Client: Which surface of the target does this binder cover?

Consultant: A mostly helical one, with some adjoining loops, on an HTH hxlR-type domain-containing protein from Lentzea. It mixes leucines, cysteines and a tryptophan with charged side chains. The structures and effects described here all come from computation, with no experimental measurement.

Client: The target sequence, which may be one domain of the protein, is: MTSLPYRIGDKWTAHVLRALHHDRRRFTELRAEIPVVTPKVLTETLRAMEREGTVTRTEYDENPPRVEYELTEQGHKLLGLLDLCCDWARENLVET

The starting design, an 84-residue minibinder, is: SNNMTPLEKARARFKRLQDYLISAVIQGFKTGDWKDVIKKLKAKTGSSKLVRKILMRLKKKDPELYEILIKEHEKQLAENGEEQ

Predicted structure:
């Protein structure tokens, strides 16, 4: 039994997706864009997203090594589906 | 306290919807099983017709994923004896 299909960090997943929408980011840049997230929660969220295939982690050969995160194609598709809900809701709010 | 405007309430509701869907969408990509995405969309919108309306918006952005999801939606309608 492997069922933890819904994770505690799912709301942080949405924040990370949006922070990575336009460009790759370093860990500290992600923290700056998600001001309430703790380093531990962000690390856990990124690790889960990497395992799930929505984010890729790239380590550049520098001293010290530079690590950046960016959305995969699946990550962009996930964000696109989430945005559909927002767009639909905005249209329904306008008609009130 | 309990002073949220209608707009703020709507935004909070939409945020909960996206959080609610994330796991199911990830499972769809990982396993090829999209049943839970359709079930969650139906549960949140209250209507299979509204699910179809939302999926139609995906058609322009990602037609391949649209075809996968609309087929699952139609399959669930057939399996459930159609209530819409």

What happens with tyrosine in place of both Val25 and Arg57 of the binder?

Consultant: The pair is predicted to be harmful, so the start remains the running best. Val25 is in the binder's first helix and Arg57 in its third. Neither design can be placed reliably on the target, so contacts offer no explanation.

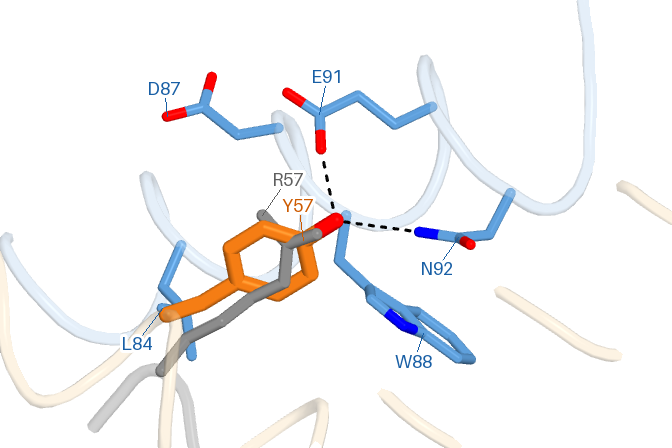
Tyrosine in place of Arg57 near target Leu84, Trp88 and Glu91, with the old side chain gray, the new one orange and the target's residues blue. Here and below, any dashes link polar atoms that lie close in one sampled model; a bond that most other predictions lack is treated as absent in the text.

Client: And leucine in place of Ile22, with tyrosine in place of Leu41?

Consultant: This variant is predicted to bind more weakly and is dropped. The changes lie in the first and second helices. Its position on the target is again uncertain, and the two effects cannot be separated.

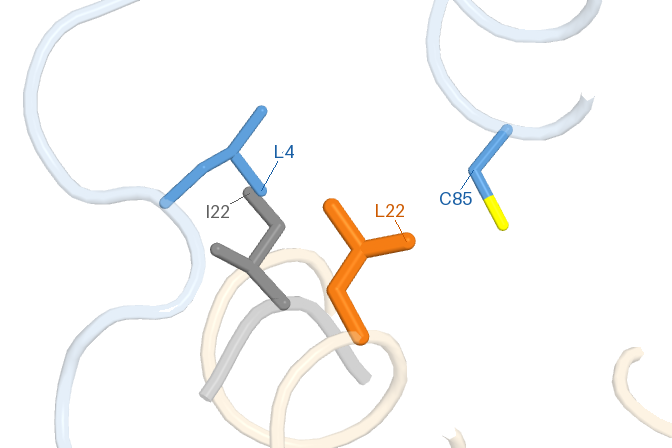
Leucine in place of Ile22 near target Leu4 and Cys85, with the old binder laid onto the new pose.

Client: What about serine in place of Leu50?

Consultant: That is predicted to stabilize the complex greatly, and it becomes the running best. The binder now takes a defined position, although Ser50, in the third helix, makes no consistent target contact in this variant. It lies near target Trp88, so a small polar side chain may fit where leucine gets in the way.

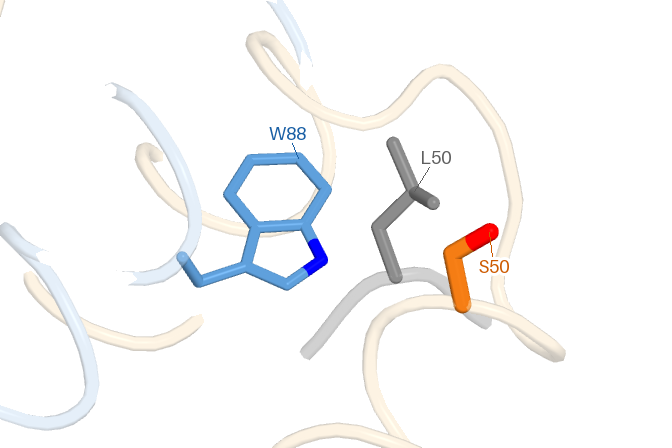
Serine in place of Leu50, with target Trp88.

Client: Keeping Ser50, what comes of histidine in place of Ile26 and leucine in place of Arg57?

Consultant: Together they are expected to reduce affinity sharply, and neither is kept. In the first helix, Ile26 rests against target Leu78, whereas histidine meets target Glu52. Leu57 still touches target Leu84, as arginine does. Binder Lys61 also reaches Leu84, while binder Ile22 loses target Ala14. Giving up a hydrophobic match with Leu78 is a plausible cost, but either change could be responsible.

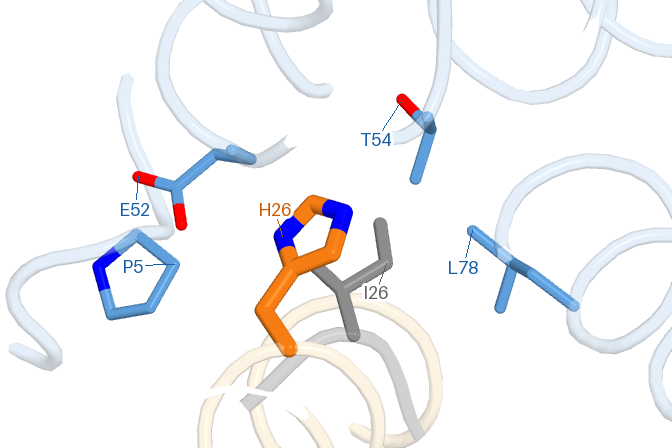
Histidine in place of Ile26 near target Glu52, Thr54 and Leu78, with the old binder laid onto the new pose.

Client: How does glutamine in place of Phe29 fare?

Consultant: It is predicted to destabilize the complex. Phe29, in the first helix, lies against target Gln74 and Lys77. Glutamine keeps Gln74 and hydrogen-bonds to its backbone, but loses Lys77. Elsewhere, binder Leu17 gains target Cys85 and binder Ile22 loses target Ala14. The hydrogen bond apparently does not repay the loss of the ring's broad surface.

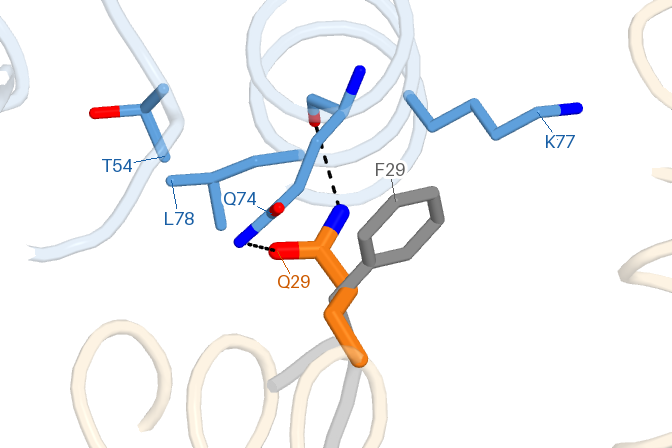
Glutamine in place of Phe29 near target Gln74 and Lys77, with the old binder laid onto the new pose.

Client: And methionine in place of Phe29?

Consultant: Weaker binding is predicted, so phenylalanine stays. Methionine also touches target Gln74 without Lys77, and the design falls behind even though binder Arg13 and Gln18 pick up target Leu93 and Ala14, respectively. Hydrophobicity alone seems insufficient; a flat ring may lie better along the lysine's carbon chain.

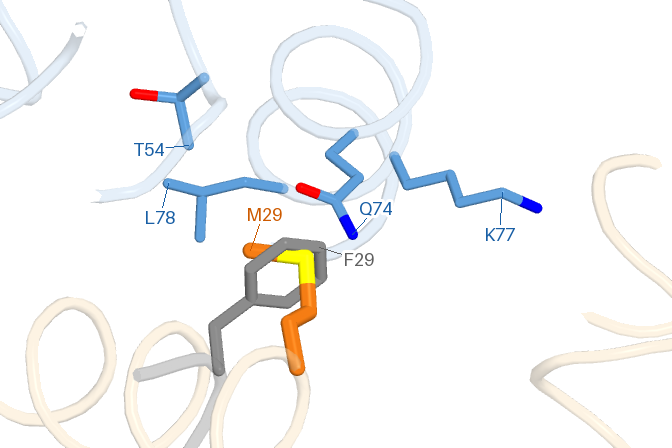
Methionine in place of Phe29, with target Gln74, Lys77 and Leu78.

Client: What does tyrosine in place of Leu41 do on its own?

Consultant: It is predicted to be very harmful. Leu41 only grazes target Cys85, yet with tyrosine the binder has no dependable placement. The larger, more polar side chain may disturb how the binder's helices fit together.

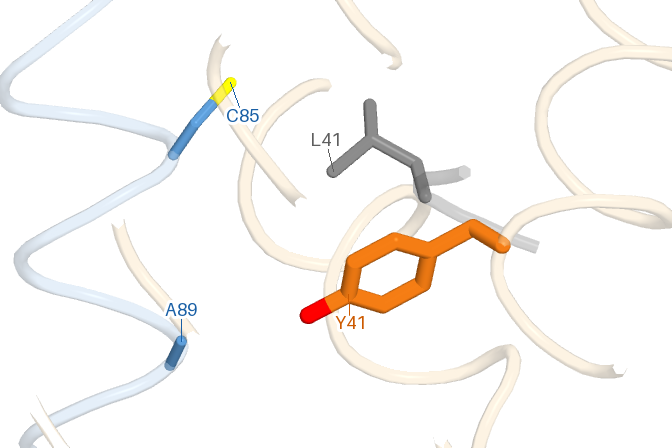
Tyrosine in place of Leu41 near target Cys85 and Ala89, with the variant laid onto the earlier design's pose.

Client: What about asparagine in place of Phe29?

Consultant: That is expected to reduce affinity greatly. Where phenylalanine meets target Gln74 and Lys77, this variant gives no trustworthy arrangement to inspect. Asparagine is short, polar and poorly suited to helices, any of which could contribute.

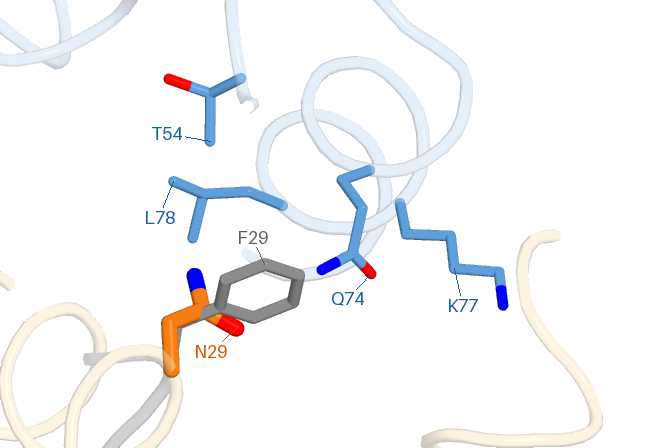
Asparagine in place of Phe29 near target Gln74 and Lys77, with the variant laid onto the earlier design's pose.

Client: And arginine in place of Leu69?

Consultant: The variant is predicted to bind far more weakly. Leu69, in the fourth helix, only brushes target Leu81, but with arginine the docking becomes uncertain. One possibility is that a charge is being forced into a hydrophobic pocket.

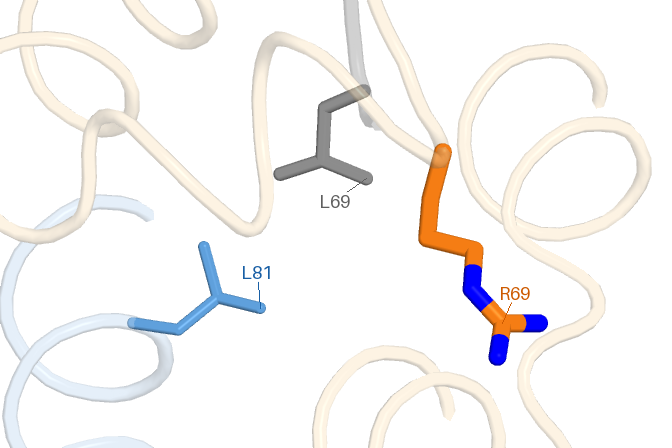
Arginine in place of Leu69 near target Leu81, with the variant laid onto the earlier design's pose.

Client: How about arginine in place of Gln27?

Consultant: It is predicted to be harmless, with no real gain, and is not carried forward. Gln27, in the first helix, has no lasting partner on the target. Arginine reaches target Leu4, in a loop, but that contact seems to add little.

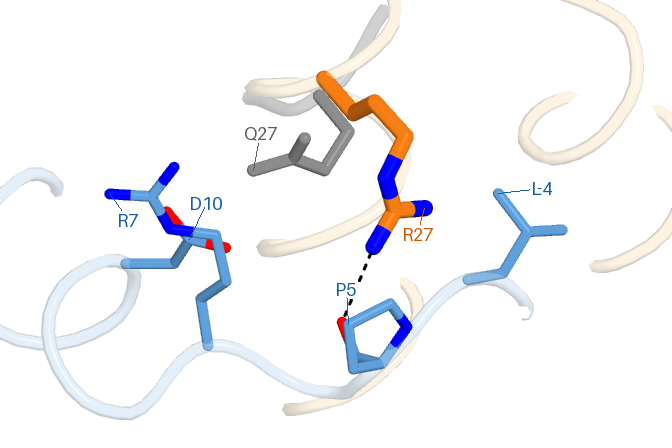
Arginine in place of Gln27, with target Leu4, Pro5, Arg7 and Asp10.

Client: What follows from glycine in place of Trp34?

Consultant: It is predicted to destabilize the complex severely. Neither residue at this loop position holds on to the target. Binder Leu17, Leu21 and Val25 even gain target Ala89, Trp88 and Cys85, respectively, so the contacts do not explain the result. Tryptophan may support the binder's own fold in a way that flexible glycine cannot.

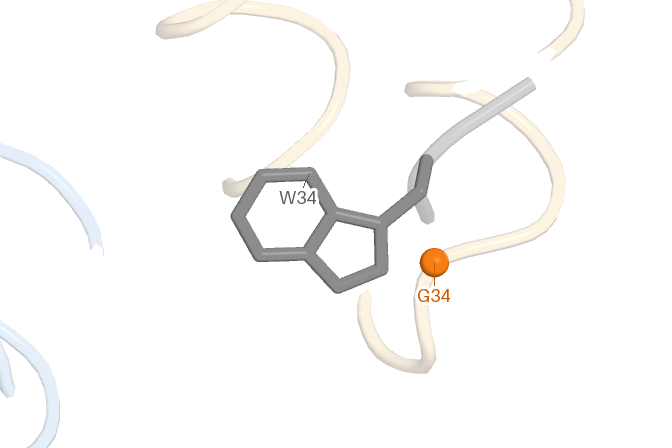
Glycine in place of Trp34, with the old binder laid onto the new pose and no target residue close enough to draw.

Client: And tyrosine in place of Asp19?

Consultant: This is expected to enhance affinity, and it joins Ser50 in the running best. Asp19, in the first helix, hardly meets target Tyr6, whereas tyrosine lies against target Tyr6, Asp10, Lys11 and Ala14. Binder Lys30 loses target Glu52. The benefit could come from the added packing or from removing a negative charge near target Asp10.

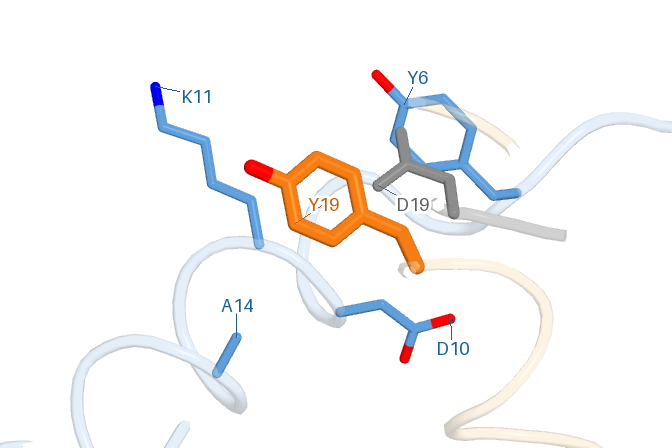
Tyrosine in place of Asp19 near target Tyr6, Asp10, Lys11 and Ala14, with the old binder laid onto the new pose.

Client: From there, what about proline in place of Tyr19 and methionine in place of Lys44?

Consultant: The pair is predicted to be helpful, and both enter the running best. Proline gives up the tyrosine's packing and only skims target Asp10. Binder Arg16, Tyr20 and Ile22 also lose target Tyr6, Pro5 and Asp10, respectively. Met44, in the second helix, is as marginal against target Trp88 as the lysine.

The gains lie earlier in the first helix, where Leu7 settles against target Leu93 and Val94, and binder Arg11 hydrogen-bonds to the backbone of Leu93. Proline can bend a helix and might bring that end closer, but neither change can be credited alone. Tyrosine's packing appears dispensable here, and proline likewise avoids a negative charge near target Asp10.

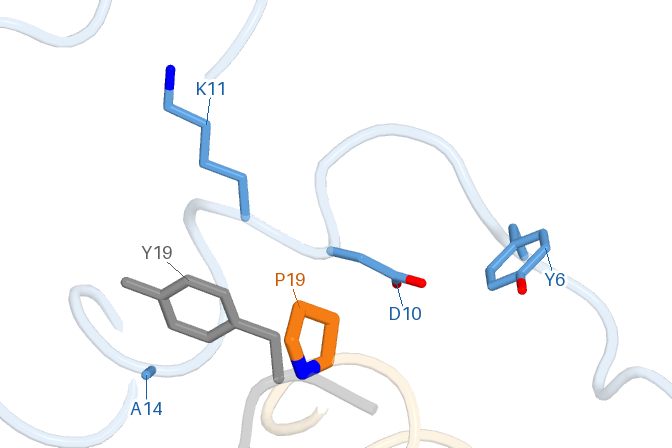
Proline in place of Tyr19, with target Tyr6, Asp10, Lys11 and Ala14.

Client: What does serine in place of Phe29 do in this design?

Consultant: It is expected to reduce affinity and is set aside. Serine touches target Gln74 but loses Lys77, as glutamine and methionine do. That again suggests the ring is valuable for spanning both.

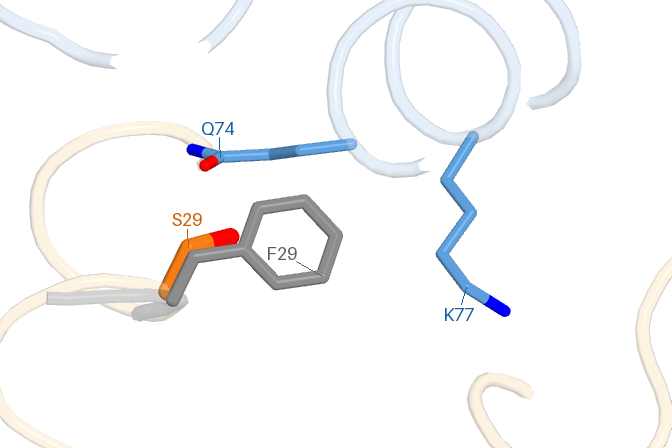
Serine in place of Phe29, with target Gln74 and Lys77.

Client: And methionine in place of Arg11, with isoleucine in place of Leu21?

Consultant: This variant is predicted to bind about as tightly, so the running best stands. Both changes are in the first helix. Met11 trades arginine's hydrogen bond and packing at target Leu93 for contact with target Cys86. Ile21 rests on target Leu82, where leucine just reaches target Cys85. Binder Ala10 gains target Leu93 and binder Met44 gains Cys85, but binder Leu7 loses target Glu95 and binder Phe14 loses target Trp88 and Ala89. The gains and losses may cancel.

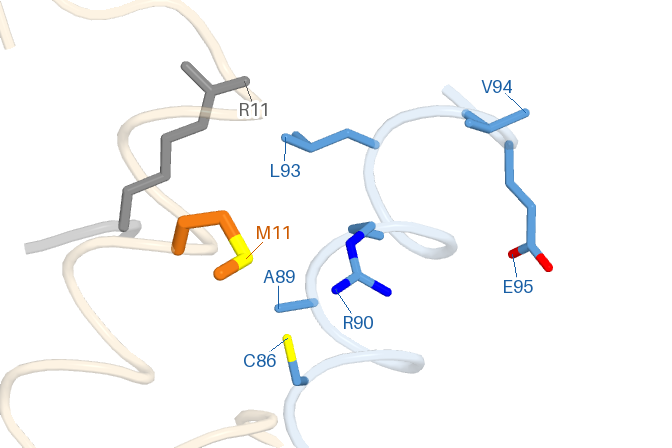
Methionine in place of Arg11, with target Cys86, Ala89 and Leu93.

Client: What about lysine in place of Arg57?

Consultant: It is predicted to be harmless but no improvement, so arginine stays. Both lie against target Leu84 and form a salt bridge with target Glu91. A long carbon chain with a positive tip seems to serve in either form.

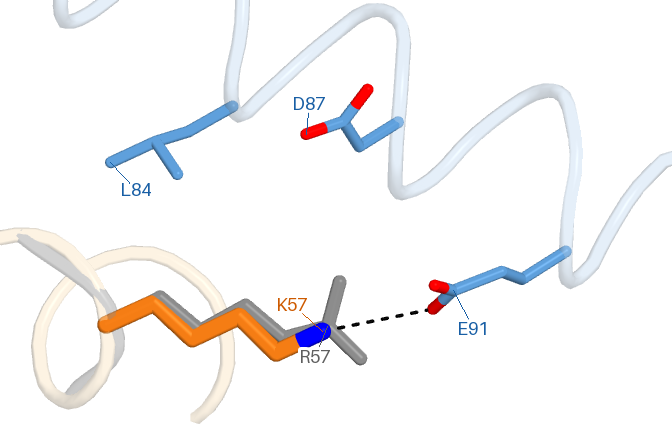
Lysine in place of Arg57, with target Leu84, Asp87 and Glu91.

Client: Which design ranks best overall?

Consultant: The one with serine in place of Leu50, proline in place of Asp19 and methionine in place of Lys44. It is predicted to bind far more tightly than the start, and its interface is modelled with confidence. Its sequence is: SNNMTPLEKARARFKRLQPYLISAVIQGFKTGDWKDVIKKLKAMTGSSKSVRKILMRLKKKDPELYEILIKEHEKQLAENGEEQ

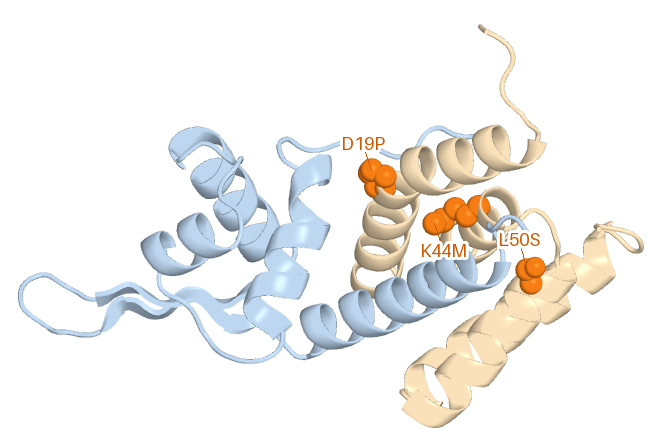
The whole final complex, with the target pale blue, the binder pale orange and the side chains that differ from the start as orange spheres.

Client: So what does this target want from a binder?

Consultant: The predictions favor a hydrophobic face along the binder's first helix. Leu7 and Phe14 cover the region around target Leu93, with Phe14 extending to target Cys85 and Trp88. Binder Ile22, Val25 and Ile26 gather around target Leu78. Binder Phe29 spans target Gln74 and Lys77, and its ring outperforms every replacement tried.

In the third helix, they favor a small polar residue at position 50, where serine hydrogen-bonds to target Trp88 in the final model. Binder Ile54 and Leu58 add hydrophobic contact with target Trp88 and Leu84, respectively. Complementary charges complete the interface: arginine or lysine at binder position 57 for target Glu91, and binder Asp62 and Glu64 for target Lys77. At binder position 19 they favor an uncharged residue, either tyrosine or, better, proline accompanied by Met44.

They disfavor leucine at binder position 50, and also tyrosine at 41, arginine at 69 and glycine at 34. Those last positions touch the target lightly or not at all, yet Leu41, Leu69 and Trp34 are best kept, probably because they hold the binder in shape.